Scientist: What is the target?

Colleague: A DUF2267 domain-containing protein from Brevundimonas, possibly just one domain of it. The site combines greasy helical surfaces, glycine-rich loops and a charged edge.

Scientist: Here is the target sequence: MSPQTQPTLTFDTLIARAAEAVDLTPGQVRAALTGALGLLDKHADRGPLADLYAALPGAEHAAGSPEARPRGGGLFGGLMKSAGGVSGAAIADAMGALDGMKRIGVDKDDLKRLLPVAREQVTQATGQDLLGDVIRTVPGVGPMLGG

And the starting minibinder, of 65 residues: PTLEEIKRRLFERADRLAERAFDLYAKPESGEDLIEAGRLFLSAANYYGRARAVELEIKLRKAAQ

Predicted structure:
Amino acid sequence: MSPQTQPTLTFDTLIARAAEAVDLTPGQVRAALTGALGLLDKHADRGPLADLYAALPGAEHAAGSPEARPRGGGLFGGLMKSAGGVSGAAIADAMGALDGMKRIGVDKDDLKRLLPVAREQVTQATGQDLLGDVIRTVPGVGPMLGG
Amino acid sequence: PTLEEIKRRLFERADRLAERAFDLYAKPESGEDLIEAGRLFLSAANYYGRARAVELEIKLRKAAQ
Repeated sequence: MSPQTQPTLTFDTLIARAAEAVDLTPGQVRAALTGALGLLDKHADRGPLADLYAALPGAEHAAGSPEARPRGGGLFGGLMKSAGGVSGAAIADAMGALDGMKRIGVDKDDLKRLLPVAREQVTQATGQDLLGDVIRTVPGVGPMLGG
Repeated sequence: PTLEEIKRRLFERADRLAERAFDLYAKPESGEDLIEAGRLFLSAANYYGRARAVELEIKLRKAAQ
């Protein structure tokens, strides 16, 4: 495949390719990646995040959508926000994201399969692990997604 | 150990605690697992905070050079 005929990676094409690679529906993949992007948009360092958004058209819009907001965490999430400082807030939001993903049939084992595929696709398209770079700037997100 | 090594060790410890906590939170076998997940989350947050403080110290020393 030549670079001139290769489709540009977008958020939508990432979803489609990842869904083919893992045992999840495109709707489940969209919800999981949108939730992850919302978490990253809220907590990640701006430089790496801007690099990711520039390289993955559609990602920034998805990250700002209502579907990206973490839901849940309950009393546990509230405790983490009050007792855990800045890092506690990121962890609390990750708990809420996991709760939301569980409601649509995406558990942590699914995320362990999904996120490496998504990271590899971004790396193949850009020559750099831009998604991994963003994830590393947010306390707890790596461990939540597959660490 | 150097400040860089101290930072690395603190981040690694925080990541291990958080991973254990998320595993328990995602698939608890009892209420005790949820309580333990909470303890591990708070400990991880503490180590992340300490790691970031060391990271800031490294940046300040570089700026002073």

Colleague: The structures and binding outcomes we discuss are all computed, with nothing measured. Residues we name with numbers above 70 are the target's, and the rest, including every swap, are the binder's. Each trial is compared with the template, the best design so far.

Scientist: What does E19Q+F22V do? Both are in the first helix, where Glu19 grazes target Pro143 and Gly146, and Phe22 lies against Ala94, Met95, Lys108, Gly140, Pro143 and Met144.

Colleague: It is a large predicted loss, with no reliable placement of the binder. Valine is probably too small to replace the ring, though Gln19 may contribute.

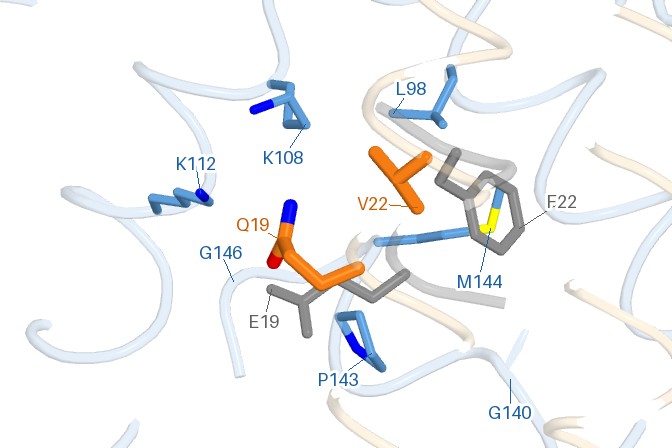
E19Q+F22V near target Lys108, Pro143 and Met144, with old side chains gray, new ones orange and target residues blue. Dashes in these pictures mark polar contacts in a single prediction; the discussion ignores those that don't recur across predictions.

Scientist: And A26E+Y48N? Ala26 touches target Lys108 and makes a backbone hydrogen bond with Lys102. Tyr48, in the second helix, covers Ser87, Ile91, Pro139 and Gly140, hydrogen-bonding to that glycine's backbone.

Colleague: The calculation strongly disfavors the pair, and the docking is uncertain. Asparagine cannot cover what tyrosine does, but either swap could be responsible.

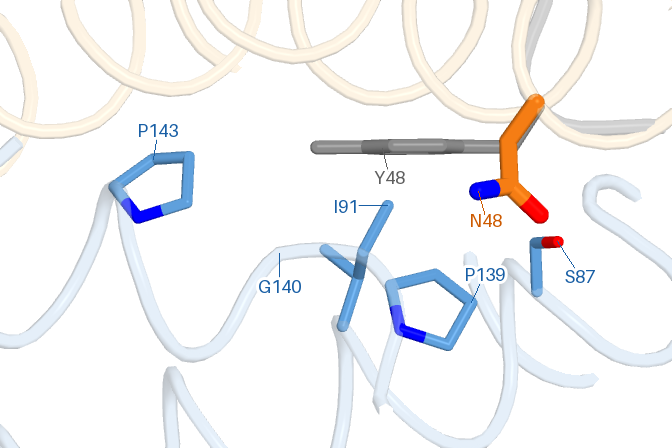
Y48N overlaid on the template's pose, near target Ser87, Ile91 and Pro139.

Scientist: What about A45E? Ala45, in the second helix, rests on target Gly84.

Colleague: That is predicted to diminish binding. Glu45 adds contact with Ser87 and a hydrogen bond to the Gly88 backbone, but Leu42 leaves Ala83 and Tyr48 loses packing on Gly140. Fitting it in seems to cost its neighbors.

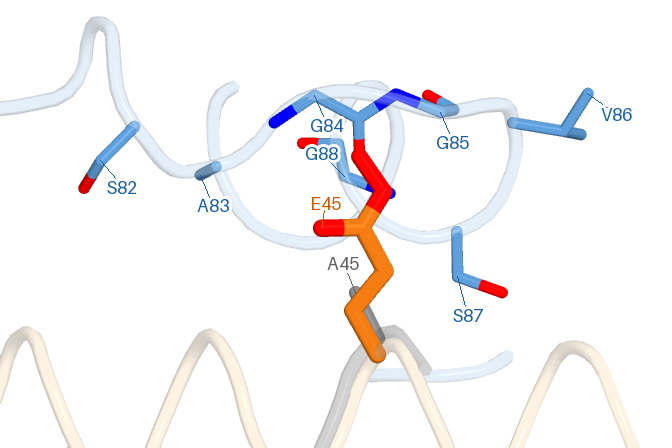
A45E beside target Gly84, Ser87 and Gly88.

Scientist: How does F22Y+G38H fare? Phe22 sits among target Ala94, Met95, Pro143 and Met144, while Gly38 in the second helix hardly reaches Phe76.

Colleague: It is a predicted gain and becomes the template. Tyr22 keeps much of the packing, adds Leu98 and hydrogen-bonds to the Gly140 backbone. His38 meets Phe76 and Leu79, and Glu19 now pairs with Lys108 and Lys112. Both the extra hydroxyl and the filled gap could help.

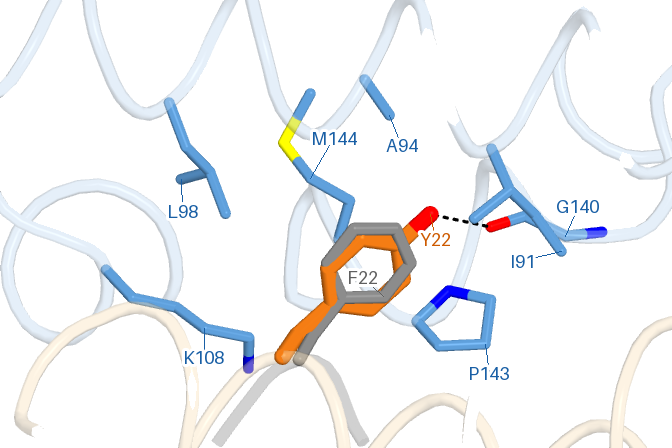
F22Y among target Leu98, Gly140 and Met144.

Scientist: And E19D+R52Q? Glu19 has those lysine salt bridges, and Arg52, further along the second helix, leans on target Pro139.

Colleague: The pair is predicted to destabilize the complex greatly, leaving no trustworthy pose. Aspartate may be too short to bridge the lysines, though the effect of Gln52 is not separated.

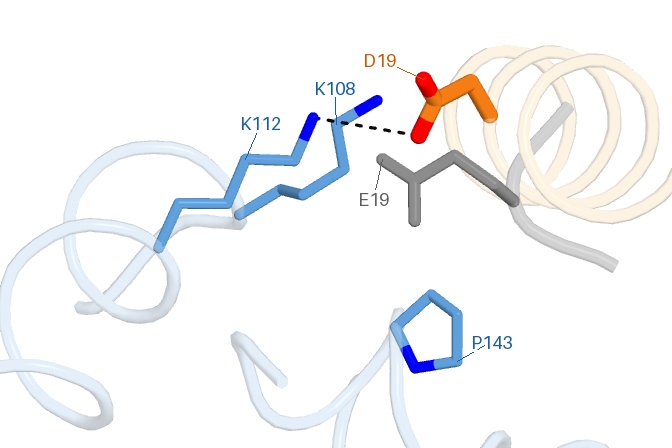
E19D near target Lys108 and Lys112.

Scientist: What of A26D+R52S? Ala26 ends the first helix with its backbone bond to target Lys102, and Arg52 still touches Pro139.

Colleague: Together they are predicted to boost binding, so both join the template. Asp26 keeps that bond, packs against Lys108 and hydrogen-bonds to its backbone, despite the like charge of Asp107 nearby. Ser52 has no lasting contact. The added bond may help, but neither swap is isolated.

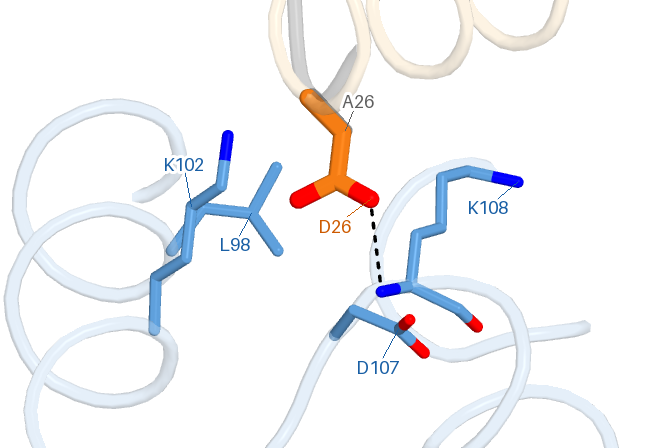
A26D among target Lys102, Asp107 and Lys108.

Scientist: Then Y22Q+D26R? Tyr22 packs around target Leu98 and Met144 and bonds to Gly140, while Asp26 engages Lys102 and Lys108.

Colleague: This variant is predicted to bind much more weakly, and its position is unresolved. Glutamine gives up the ring, and arginine may be repelled by the lysines.

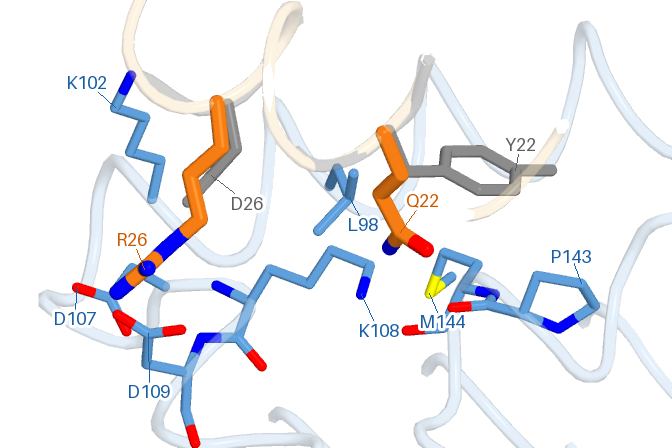
Y22Q+D26R overlaid on the template's pose, near target Lys102, Lys108 and Met144.

Scientist: And Y22F+D26E, replacing the same residues at target Gly140 and Lys108?

Colleague: A large predicted loss follows. Phe22 packs but lacks the Gly140 hydrogen bond. Glu26 keeps the backbone bonds and presses against Asp107, while Lys27 loses its packing there. The missing hydroxyl, the longer acid or both could explain it.

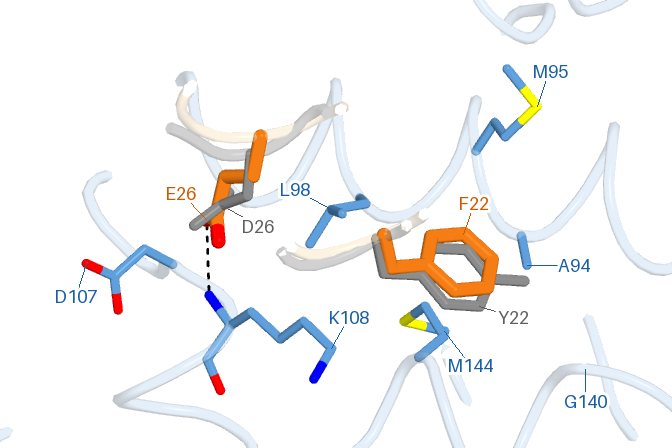
Y22F+D26E near target Asp107, Lys108 and Gly140.

Scientist: What happens with E19D+K27V? Glu19 bridges target Lys108 and Lys112, and Lys27, in the loop between the helices, pairs with Asp107 and Asp109.

Colleague: The calculation heavily disfavors it and settles on no dependable arrangement. Shortening one charged side chain and removing another probably undermines the grip on the charged edge.

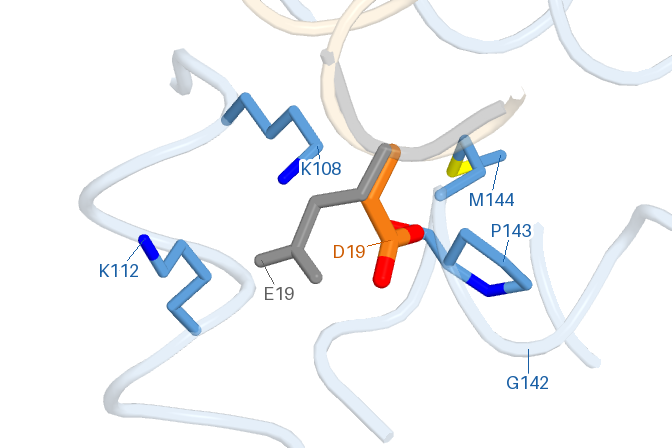
E19D overlaid on the template's pose, near target Lys108 and Lys112.

Scientist: What does A45E do on this template, where Ala45 still rests on target Gly84?

Colleague: Here it is predicted to stabilize the complex, and it is carried forward. Glu45 lies against Met80 and Gly85 and hydrogen-bonds to the backbones of Val86 and Ser87 and to the serine side chain. Exposed loop amides suit a carboxylate. The intervening swaps apparently let it sit differently, so a swap's value depends on its surroundings.

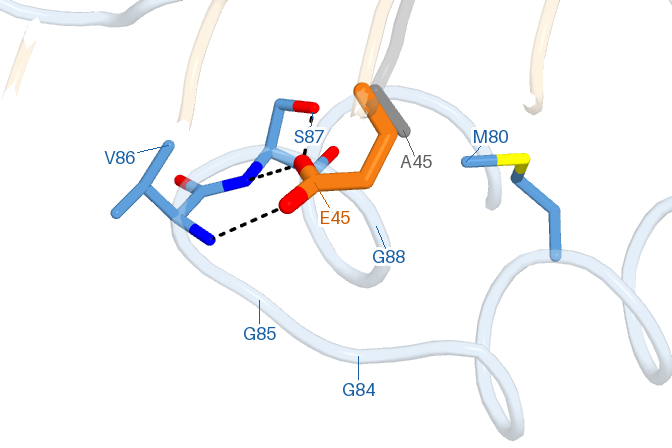
A45E beside target Met80, Val86 and Ser87.

Scientist: And H38G+E45A? His38 covers target Phe76 and Leu79, and Glu45 holds the Val86 and Ser87 loop.

Colleague: Predicted binding is sharply diminished. The binder shifts, with Gly38 only brushing Phe76 and Met80, Ala45 meeting Gly140, and Asp15 and Ala18 leaving Pro143. The original pair may help hold both helices in register.

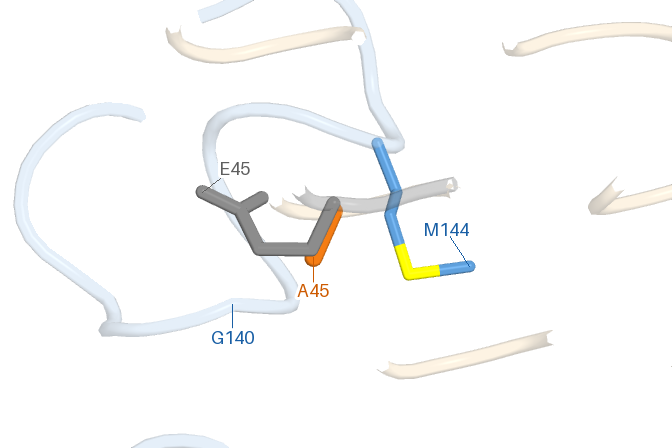
E45A near target Gly140 and Met144, with the old binder overlaid on the new pose.

Scientist: What about Y22N? Tyr22 spans target Ala94, Leu98, Lys108, Pro143 and Met144 and bonds to Gly140.

Colleague: This swap alone gives a large predicted loss and no credible docking. A short amide presumably cannot fill that mostly greasy space.

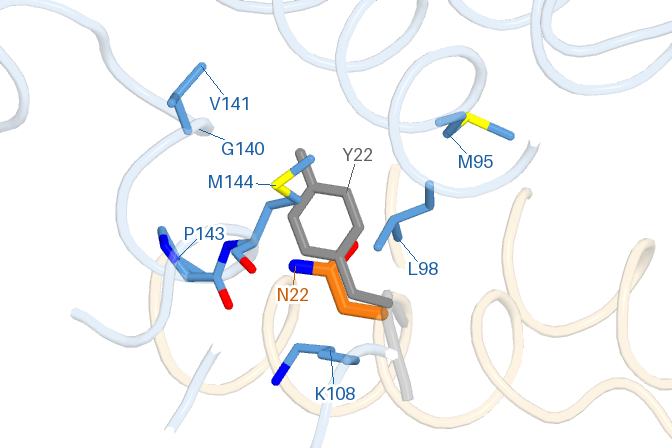
Y22N overlaid on the template's pose, near target Leu98, Gly140 and Met144.

Scientist: And P28R? Pro28, in the binder's loop, makes no consistent target contact.

Colleague: Predicted binding is essentially unchanged, so the template stays. Arg28 forms a salt bridge with Asp99, but sits near the positive Lys102, and Lys27 loses Asp107. These effects may cancel.

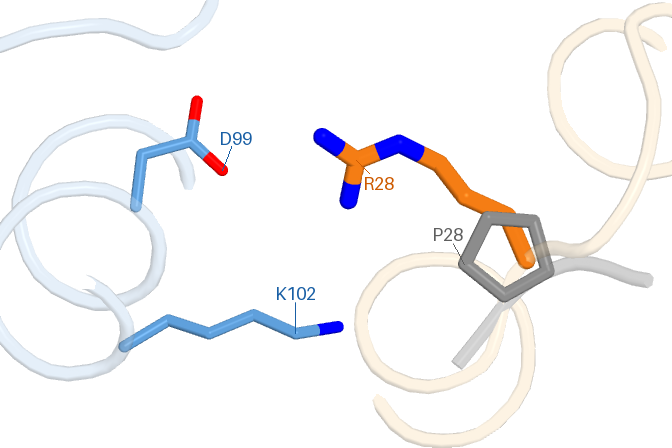
P28R near target Asp99 and Lys102.

Scientist: How about A18V+K27I? Ala18, in the first helix, touches target Pro143, and Lys27 pairs with Asp107 and Asp109.

Colleague: They are strongly disfavored by the calculation. Val18 adds Met144, but Ile27 makes no stable contact, Glu19 loses its Lys108 salt bridge and Tyr22 its Gly140 bond. Lost charge pairing and crowding are both plausible causes.

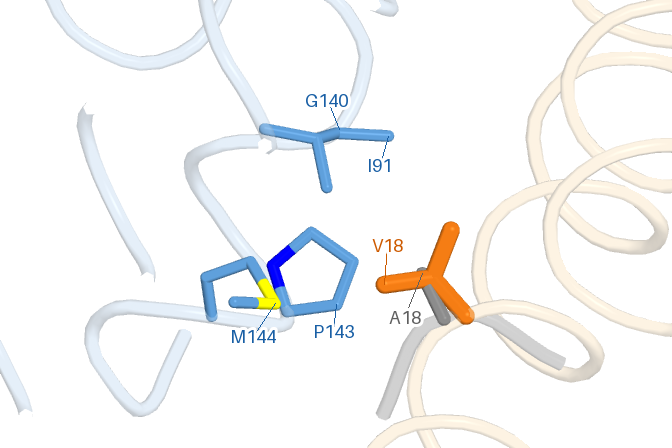
A18V near target Pro143 and Met144.

Scientist: Then A18F+G49Y? Ala18 sits on target Pro143, and Gly49 in the second helix just skims Val86.

Colleague: Much weaker binding is predicted, in a different pose. Phe18 meets Lys112, Pro143 and Met144, and Tyr49 meets Arg136 and Gly142. The original arrangement may lack room for one or both rings.

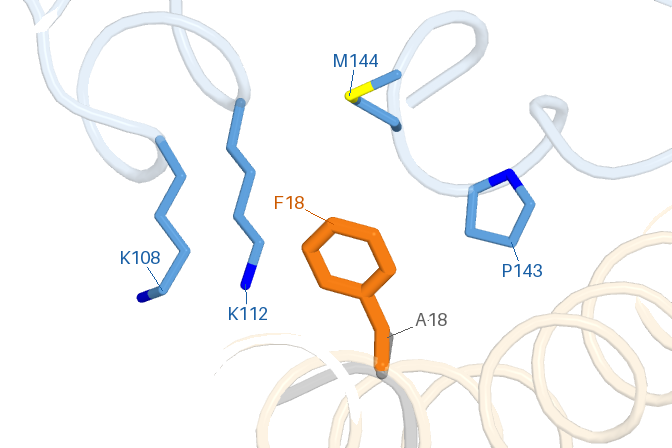
A18F near target Lys112, Pro143 and Met144, with the old binder overlaid on the new pose.

Scientist: What does Y22H+K27L do? Tyr22 reaches from target Leu98 to Gly140, and Lys27 faces Asp107 and Asp109.

Colleague: It is predicted to destabilize the complex severely, with no clear binding mode. Histidine's smaller, more polar ring may fit poorly, and leucine cannot form salt bridges.

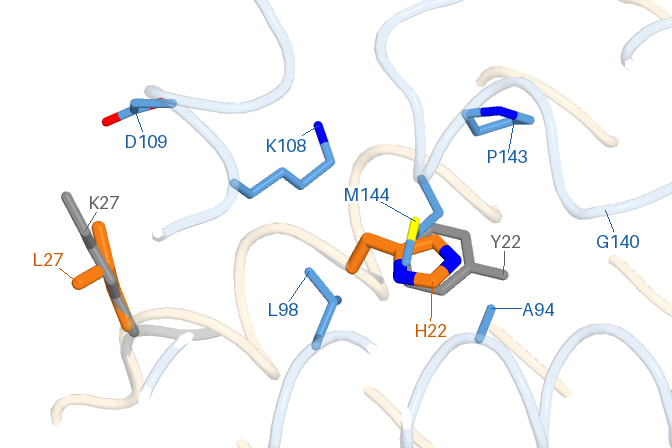
Y22H+K27L overlaid on the template's pose, near target Leu98, Asp109 and Gly140.

Scientist: And F41I? Phe41, in the second helix, contacts target Met80, Ile91 and Met95.

Colleague: The predicted loss is large. Ile41 keeps Met80 and Ile91 but misses Met95, suggesting that the ring's reach and shape matter beyond simple greasiness.

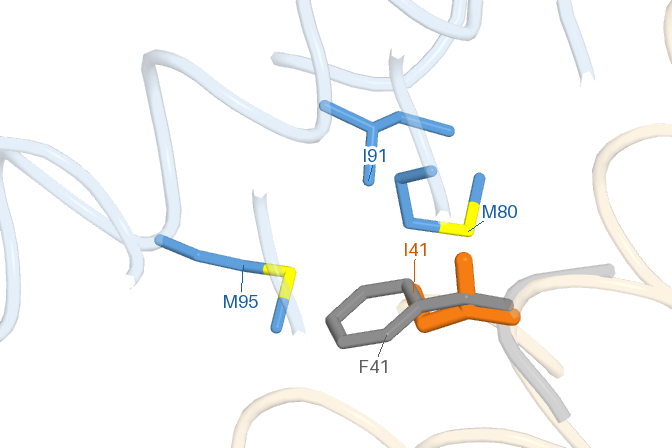
F41I among target Met80, Ile91 and Met95.

Scientist: What about Y22M? Tyr22 has its packing from target Ala94 across to Pro143, plus the Gly140 bond.

Colleague: It is predicted to bind more weakly. Met22 touches Ala94, Met95, Leu98, Lys108 and Met144, but loses Pro143 and the hydrogen bond. A long nonpolar chain seems to replace the ring only in part.

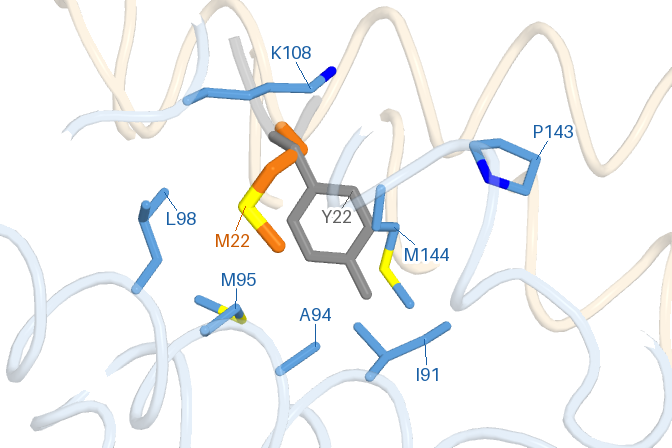
Y22M among target Met95, Leu98 and Met144.

Scientist: Which design is best overall?

Colleague: The one carrying F22Y+A26D+G38H+A45E+R52S. It has a confidently modelled interface and is predicted to bind far more tightly than the start. Its sequence is: PTLEEIKRRLFERADRLAERAYDLYDKPESGEDLIEAHRLFLSAENYYGRASAVELEIKLRKAAQ

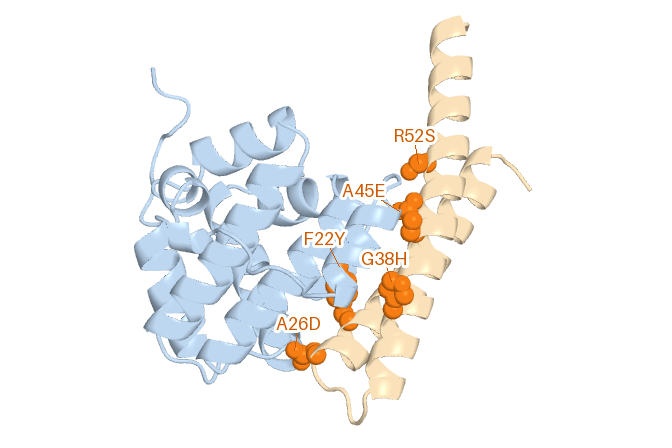
The final complex, with the target pale blue, the binder pale orange and side chains that differ from the start as orange spheres.

Scientist: So what does this target want from a binder?

Colleague: The predictions favor aromatic anchors, most clearly Tyr22, which packs between the target's Leu98 and Met144 and bonds to Gly140, and Phe41 against Met80, Ile91 and Met95. With this template they also favor Glu45 at the Val86 and Ser87 loop.

On evidence from paired swaps, they favor Tyr48 over the target's Pro139 and Gly140, His38 on Phe76 and Leu79, and Glu19, Asp26 and Lys27 along the charged edge. They argue against smaller or nonaromatic residues at the anchors and, less certainly, against bulk at binder positions 18 and 49, a shorter acid at 19, longer side chains at 26 and a greasy one at 27.